Nanobody mutations at the surface of mitochondrial Factor B

A helical phenylalanine, ringed by the binder's framework and CDR3, marked this site on the target, subunit s (Factor B) of the mitochondrial ATP synthase F0 complex from Polyphaga. The binder was a 126-residue nanobody. Binding was never measured, and every structure and outcome here was computed.

Target sequence: MLLTRLSHLQRPLIPHTRTLFHWLNIVFNRVDDERRKQVGPDRSCAEWLLRNGAHVKWEHCNEFLTDYNKLPSDRIRLHIVEVNASEASIMHYGFDHFVGCEHIRKIIFHKCYYLENEALKGLSVLKNSLLYLQITECLNITEPGLSHLNALNNLKELILADLPYVKEREKIVDKLQHGLPHCTIQFH

Starting nanobody: QVQLVESGGGLVQPGGSLRLSCAASGFTSSTWRRLALGWFRQAPGQGLEAVAAILVSPGSTYYADSVKGRFTISRDNSKNTLYLQMNSLRAEDTAVYYCAAHNRIPLWGDEDSEYWGQGTLVTVSS

A model of the two together, with the target as the first chain:
Amino acid sequence: MLLTRLSHLQRPLIPHTRTLFHWLNIVFNRVDDERRKQVGPDRSCAEWLLRNGAHVKWEHCNEFLTDYNKLPSDRIRLHIVEVNASEASIMHYGFDHFVGCEHIRKIIFHKCYYLENEALKGLSVLKNSLLYLQITECLNITEPGLSHLNALNNLKELILADLPYVKEREKIVDKLQHGLPHCTIQFH
Amino acid sequence: QVQLVESGGGLVQPGGSLRLSCAASGFTSSTWRRLALGWFRQAPGQGLEAVAAILVSPGSTYYADSVKGRFTISRDNSKNTLYLQMNSLRAEDTAVYYCAAHNRIPLWGDEDSEYWGQGTLVTVSS
């Protein structure tokens, strides 16, 4: 028992213990500036993504790298072209890793339960390369978050599904279509 | 159902070493892979402090500044066991040390799942 006088309770009476694990999740998301300088933005970003359960596809490779421990030598410079962040523990605190990643064309966010509206604002750093974006079953995304996607000038395809806190689907789709007139938008 | 059992605490002289173990049971393989594991400590009259943490997959670590370079966290996935190797111990390391586990991906509507051991006392004294 963490606290013997409080052991008759079903859960800890010290809510700060939950705060400590939340802080640790942030720690595993934030940019390590020294590592980023050493290995460059693509490698630093891939390390962040894989550490948190996301998968990356390198330029000129046909398969996703899924295992952090199979990252190649950090002397080899590769470019991320696709990200599959399904069920990843990524948070907006980590989105500065995308700065300097100039080749990412496709991102899938599926069941990213720590993903909040602020993260979608952070995607604007990818506006010159991102062509495909999927946001499905991300339960903390709402209309204000989706409105940030208008900054993605080159986006060709946007797939939205299972976003229960997006209440006015037609309104947000109309707004996005106005800002992205050449993007195919599907909201299932 | 889930249990975390610490062992390895005791009395040690300054500059000495101690290895803490935390045996975990009751996790499915899927849940185990998603855990962040940690060592926390509470010194007399103070609040709870995070000492070190590790992601079960892929093994990435965190250390508090006060222990960096002296303590090493690790885990053995085949035994579902968390370790803390404590070297160059100081009097200020005296505390009850707790093992804890956290499921990093809460489902919609669920509260975070946190599991705690009962603690093991480490005393660093001449």
């Amino acid at each position: 028992m963490l606290l013997t006088r409080l052991s008759h309770l079903q859960r800890p009476l010290i809510p700060h213990t939950r705060t400590l694990f939340h802080w640790l999740n942030i720690v595993f998301n934030r940019v390590d500036d020294e590592r980023r300088k050493q290995v460059g933005p693509d490698r630093s970003c891939a390390e962040w993504l894989l550490r948190n359960g996301a998968h990356v596809k390198w330029e000129h490779c046909n398969e996703f790298l899924t295992d952090y421990n199979k990252l190649p030598s950090d002397r080899i410079r590769l470019h991320i072209v696709e990200v599959n962040a399904s069920e990843a523990s990524i948070m907006h605190y980590g989105f500065d890793h995308f700065v300097g990643c100039e080749h990412i064309r496709k991102i899938i966010f599926h069941k990213c339960y720590y993903l909040e509206n602020e993260a979608l604002k952070g995607l604007s750093v990818l506006k010159n390369s991102l062509l495909y974006l999927q946001i499905t079953e991300c339960l903390n995304i709402t209309e204000p978050g989706l409105s940030h996607l208008n900054a993605l000038n080159n986006l060709k395809e946007l797939i939205l599904a299972d976003l229960p806190y997006v209440k006015e689907r037609e309104k947000i789709v109309d707004k996005l279509q106005h800002g992205l007139p050449h993007c195919t938008i599907q909201f299932h | 159902q889930v249990q975390l059992v610490e062992s390895g605490g005791g009395l040690v002289q300054p500059g000495g070493s101690l290895r803490l173990s935390c045996a975990a049971s009751g996790f499915t393989s899927s849940t185990w892979r998603r855990l962040a594991l940690g060592w926390f400590r509470q010194a007399p009259g103070q609040g709870l402090e995070a000492v070190a943490a590790i992601l079960v997959s892929p093994g990435s670590t965190y250390y508090a500044d006060s222990v960096k370079g002296r303590f090493t966290i690790s885990r053995d996935n085949s035994k579902n066991t968390l370790y803390l190797q404590m070297n160059s111990l100081r009097a200020e390391d005296t505390a009850v040390y707790y093992c804890a586990a956290h499921n990093r991906i809460p489902l919609w509507g669920d509260e975070d799942s946190e599991y705690w051991g009962q603690g093991t006392l480490v005393t660093v004294s001449s």

Numbering is sequential along each chain and follows no antibody scheme. The phenylalanine, target F21, lay on a helical face with L20, L24, N25 and F28. CDR2 extended to target R51 and Y68, and CDR3 to target N52, S89 and Y114. Each trial was built on and compared with the current lead, initially the starting nanobody.

Trial 1. L55K+R104L changed a CDR2 leucine lying against target F28 and R51, and a CDR3 arginine hydrogen-bonded to target N25 and N52. The pair was expected to reduce affinity sharply. The binder shifted, and K55 bonded to target N25, N52 and S89, while L104 rested against S89 and Y114. Leucine could not supply arginine's side-chain bonds, and placing a charged lysine beside a phenyl ring may have added a cost.

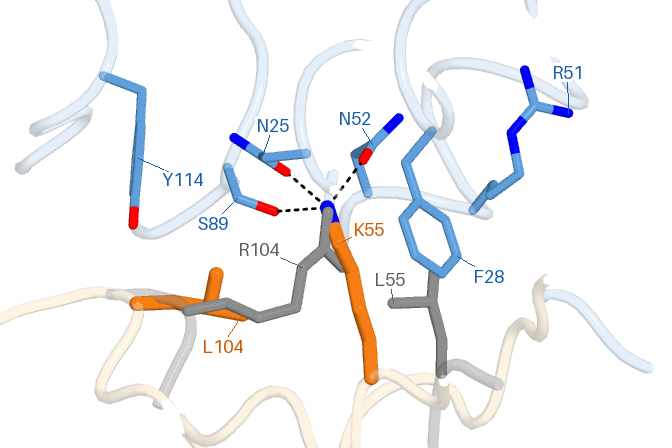
R104L and L55K near target N25, F28, R51 and N52, with old side chains in gray, new ones in orange and target residues in blue. The close-ups each come from a single predicted structure, whose polar contacts are dashed; the discussion ignores those that don't recur across predictions.

Trial 2. In CDR2, P58W+Y62F replaced a proline touching target R51 and Y68 and a tyrosine touching L24, V27 and F28. Affinity was expected to be greatly reduced. In a shifted pose, W58 added target L50, and F62 exchanged F28 for W23. The bulky tryptophan may have displaced the loop, though the lost tyrosine hydroxyl could also have mattered.

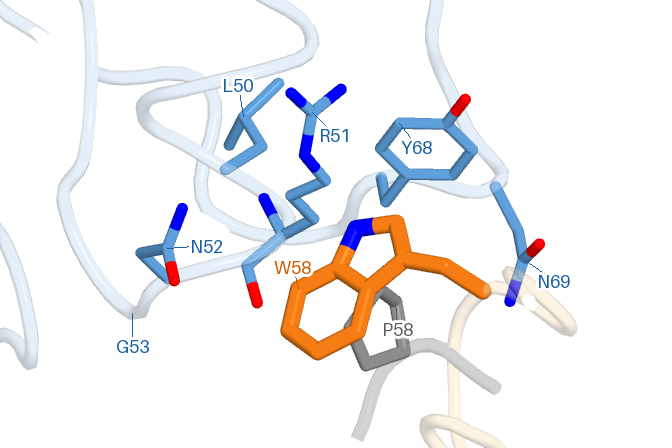
P58W beside target L50, R51 and Y68.

Trial 3. P106G+G109D altered CDR3, where the proline grazed target Y113 and the glycine had no lasting partner. These mutations were expected to enhance affinity, and the variant became the current lead. G106 still only brushed Y113, and D109 made marginal contact with target R5. The contacts did not explain the gain, although altered loop flexibility or charge might have contributed.

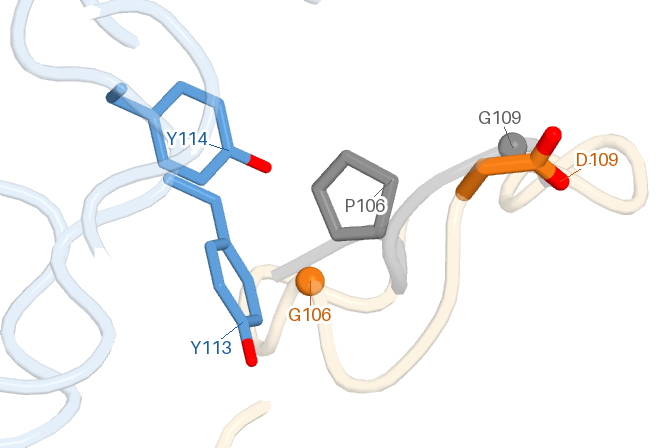
P106G and G109D, shown with target Y113 and Y114.

Trial 4. Y62W+R104G enlarged the ring that now met target W23, L24 and V27 and removed the side chain bonded to target N25 and N52. A large reduction in affinity was expected. The pose moved, W62 traded target L24 for F28, and G104 made only a backbone hydrogen bond to target N140. Losing the arginine plausibly unmoored CDR3, but the larger ring may have shared the blame.

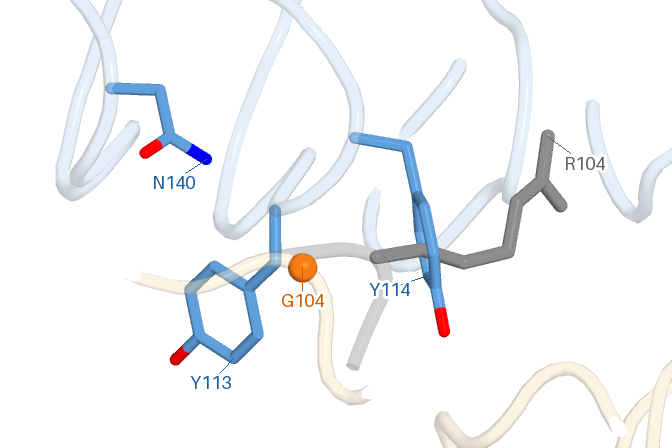
R104G with target Y113, Y114 and N140, the old binder laid onto the new pose.

Trial 5. A101V+R104K changed an alanine at the fringe of target F21 and the arginine engaging target N25, N52 and S89. This was expected to reduce affinity substantially. V101 remained peripheral as the pose shifted, and K104 touched S89 without bonding to either asparagine. Positive charge alone seemed insufficient, perhaps because lysine lacks arginine's broad array of hydrogen-bond donors.

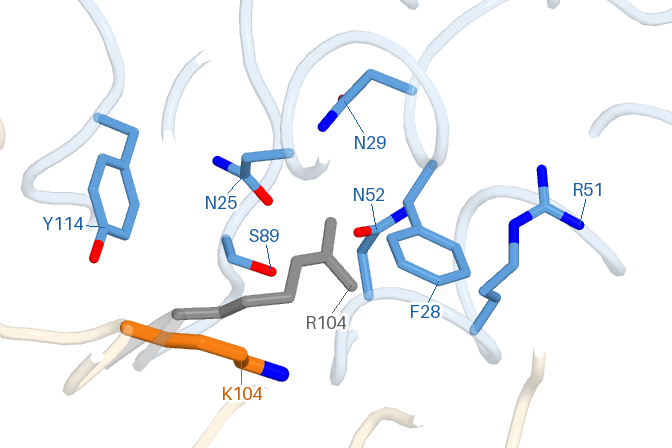
R104K among target N25, N52, S89 and Y114.

Trial 6. P58F+R104H put aromatic rings in place of the proline beside target R51 and Y68 and the arginine bonded to N25 and N52. Together they were expected to reduce affinity steeply. H104 nevertheless kept those bonds, and F58 added target L50, while binder S60 lost target R51 and binder E114 lost some contact with T17 and R18. Bulk at 58, or histidine's shorter and usually neutral side chain, could have been responsible.

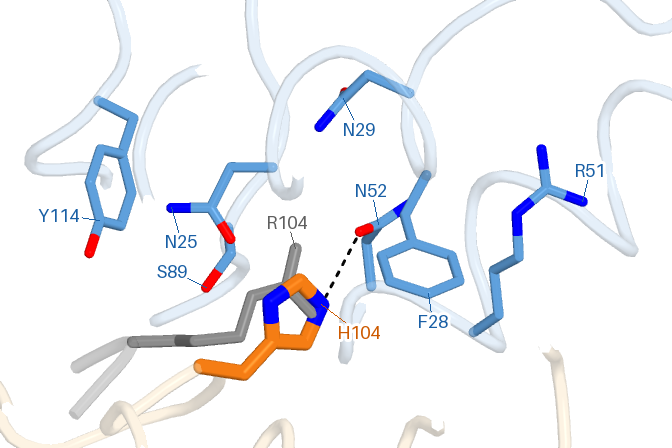
R104H facing target N25, N52 and S89.

Trial 7. H102M+G106L replaced a CDR3 histidine that touched target F21 and bonded to N25 and Y114, along with the glycine near target Y113. The expected effect was reduced affinity. M102 lay against F21 and N25 without hydrogen bonds, L106 gained a backbone bond to Y114, and binder E114 lost target R18. A greasy side chain among polar neighbors, or a less flexible loop, may have been unfavorable.

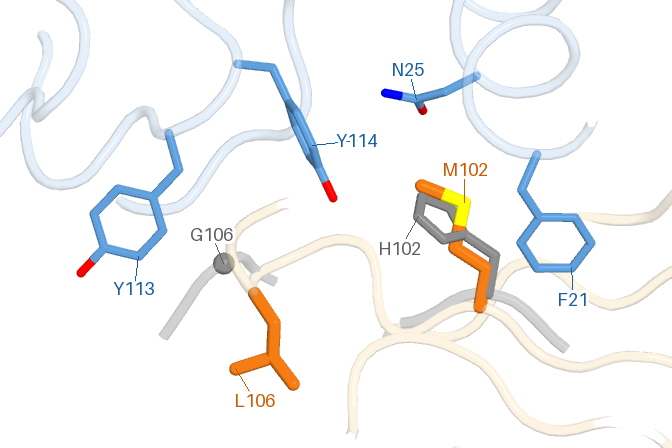
H102M and G106L with target F21, N25, Y113 and Y114.

Trial 8. P58S+E114L changed the proline against target R51 and Y68 and a CDR3 glutamate that touched target F21 and bonded to T17 and the R18 backbone. Affinity was expected to stay about the same, so the current lead was retained. S58 preserved proline's partners, and L114 still touched R18 and F21. The glutamate's hydrogen bonds appeared dispensable, unless the serine offset their loss.

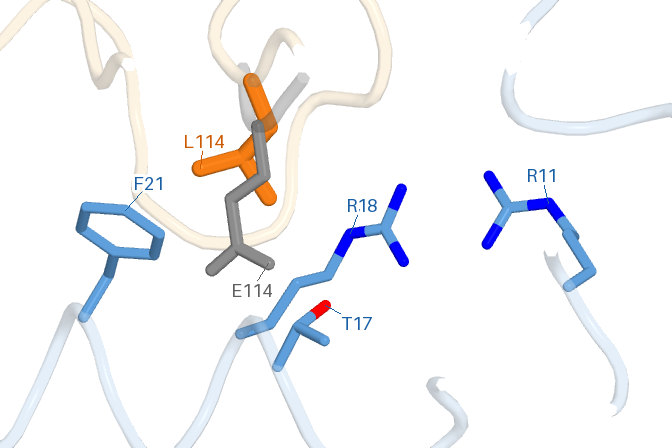
E114L next to target T17, R18 and F21.

Trial 9. L55Y+G106I enlarged the leucine against target F28 and R51 and the glycine skimming target Y113. This combination was expected to reduce affinity. Y55 bonded to target N25 and the I106 backbone to Y114, but binder R104 lost its bonds to N25, N52 and S89. The tyrosine may have competed with the arginine, although the loss of glycine was another candidate.

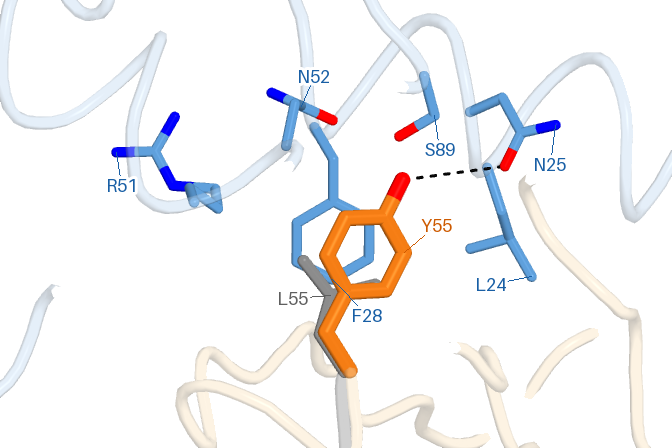
L55Y amid target N25, F28, R51 and N52.

Trial 10. A36R+H102D introduced charges at a CDR1 alanine that scarcely reached target F21 and at the histidine bonded to target N25 and Y114. Expected affinity was heavily reduced. The binder shifted, R36 bonded to target N25, S89 and Y114, and D102 kept only F21. Binder R104 lost its bonds to N25 and N52, suggesting that the new arginine had intruded on its site.

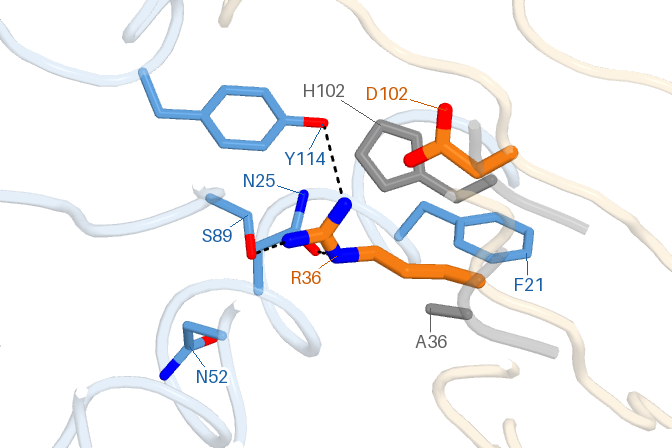
A36R and H102D near target F21, N25, S89 and Y114.

Trial 11. S57N+P58S changed CDR2 neighbors, a serine in faint contact with target R51 and the proline against R51 and Y68. Enhanced affinity was expected, and both mutations entered the current lead. N57 lay against R51 and bonded to the backbone of target L50 and R51, while its own backbone bonded to N69. Since S58 kept the old contacts, the longer reach of the asparagine amide was the likelier explanation, though it was not tested alone.

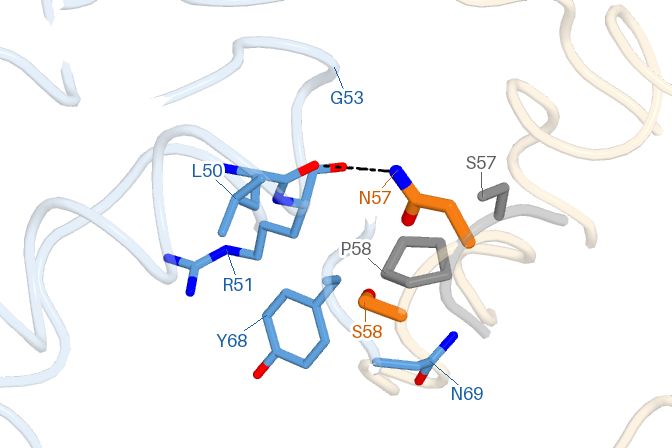
S57N and P58S beside target L50, R51, Y68 and N69.

Trial 12. S58M+S60M lengthened two CDR2 serines, the first touching target R51 and Y68 and the second F28. The methionines were expected to reduce affinity severely. Both kept those partners, and M60 added R51, but binder N57 lost its bond to the L50 backbone and its close fit against R51. Crowding around target R51 was a reasonable inference.

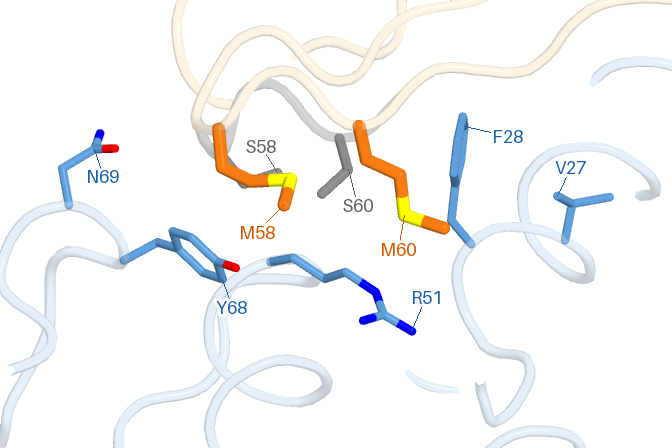
S58M and S60M with target F28, R51 and Y68.

Trial 13. L55I+I105V reshaped the leucine against target F28 and R51 and shortened a CDR3 isoleucine against target E87. These changes were expected to reduce affinity. Each new residue kept the same partners, yet binder N57 lost its hold on R51. Branching closer to the backbone at 55 may have disturbed CDR2, though the valine's share could not be separated.

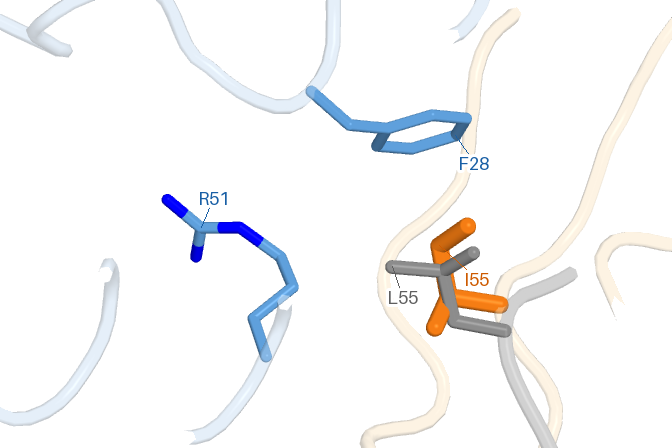
L55I against target F28 and R51.

Trial 14. H102D alone replaced the histidine that touched target F21 and bonded to N25 and Y114. It was expected to enhance affinity and joined the current lead. D102 retained only F21, the pose shifted, and binder I105 came against target Y113. The smaller, acidic residue may have let CDR3 settle better, though the contacts gave no firm explanation. In hindsight, the setback in trial 10 probably arose from A36R or the pairing.

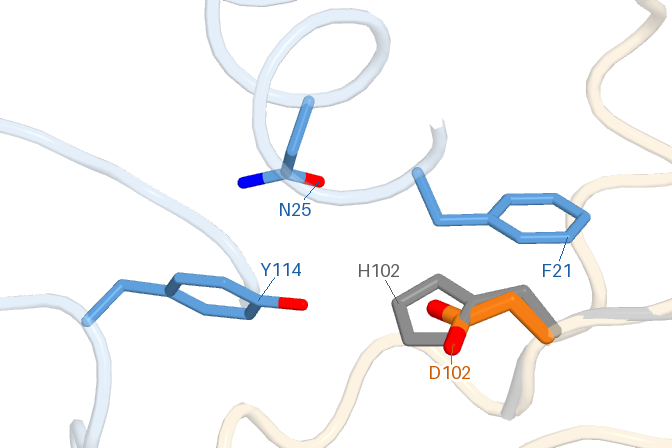
H102D with target F21, N25 and Y114.

Trial 15. I105F put a ring in place of the isoleucine now resting on target Y113. Affinity was expected to be reduced. F105 reached both E87 and Y113 on the target, but the pose moved. Accommodating the ring may have cost more than the added contact returned.

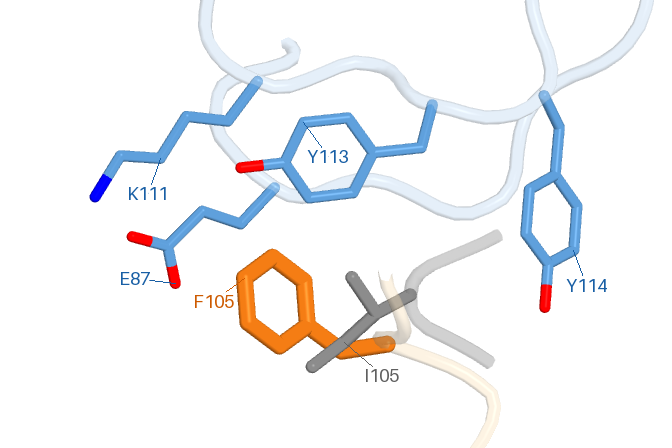
I105F near target E87 and Y113.

The best design overall came from trial 14 and carried S57N+P58S+H102D+P106G+G109D. These mutations were expected to enhance affinity greatly over the start, and the interface was predicted with confidence.

Final nanobody: QVQLVESGGGLVQPGGSLRLSCAASGFTSSTWRRLALGWFRQAPGQGLEAVAAILVNSGSTYYADSVKGRFTISRDNSKNTLYLQMNSLRAEDTAVYYCAADNRIGLWDDEDSEYWGQGTLVTVSS

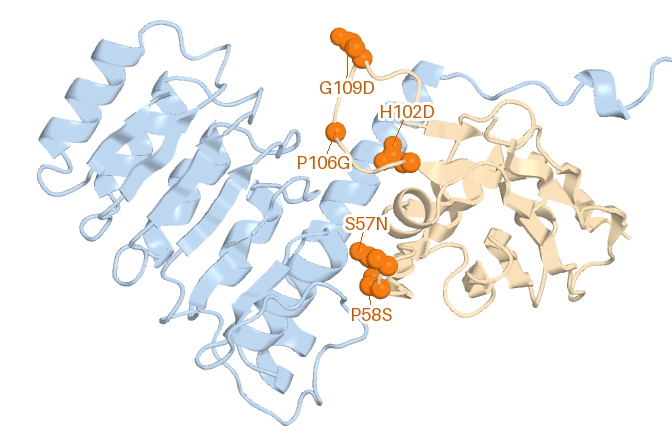
The whole final complex, with the target in pale blue, the binder in pale orange and side chains that differ from the start as orange spheres.

The predictions favored a largely hydrophobic cover over target L20, F21, L24 and F28, supplied by binder F40, L48, A53, L55, Y62, A100 and W116. Only 55 and 62 were varied, always alongside another mutation, and leucine and tyrosine prevailed. At the polar patch of target N25, N52 and S89, they favored arginine at binder 104. Every variant replacing it fared far worse, and variants with large polar residues at 36 or 55 reaching into that patch also lost ground.

Near target R51, the predictions favored asparagine at binder 57, bonding to the target backbone, with small residues at 58 and 60. In CDR3 they preferred aspartate at 102, isoleucine at 105, and glycine at 106 together with aspartate at 109. They argued against bulk at 58, 60 and 106, a phenyl ring at 105, and new contacts gained at the expense of the hydrogen bonds made by binder N57 and R104.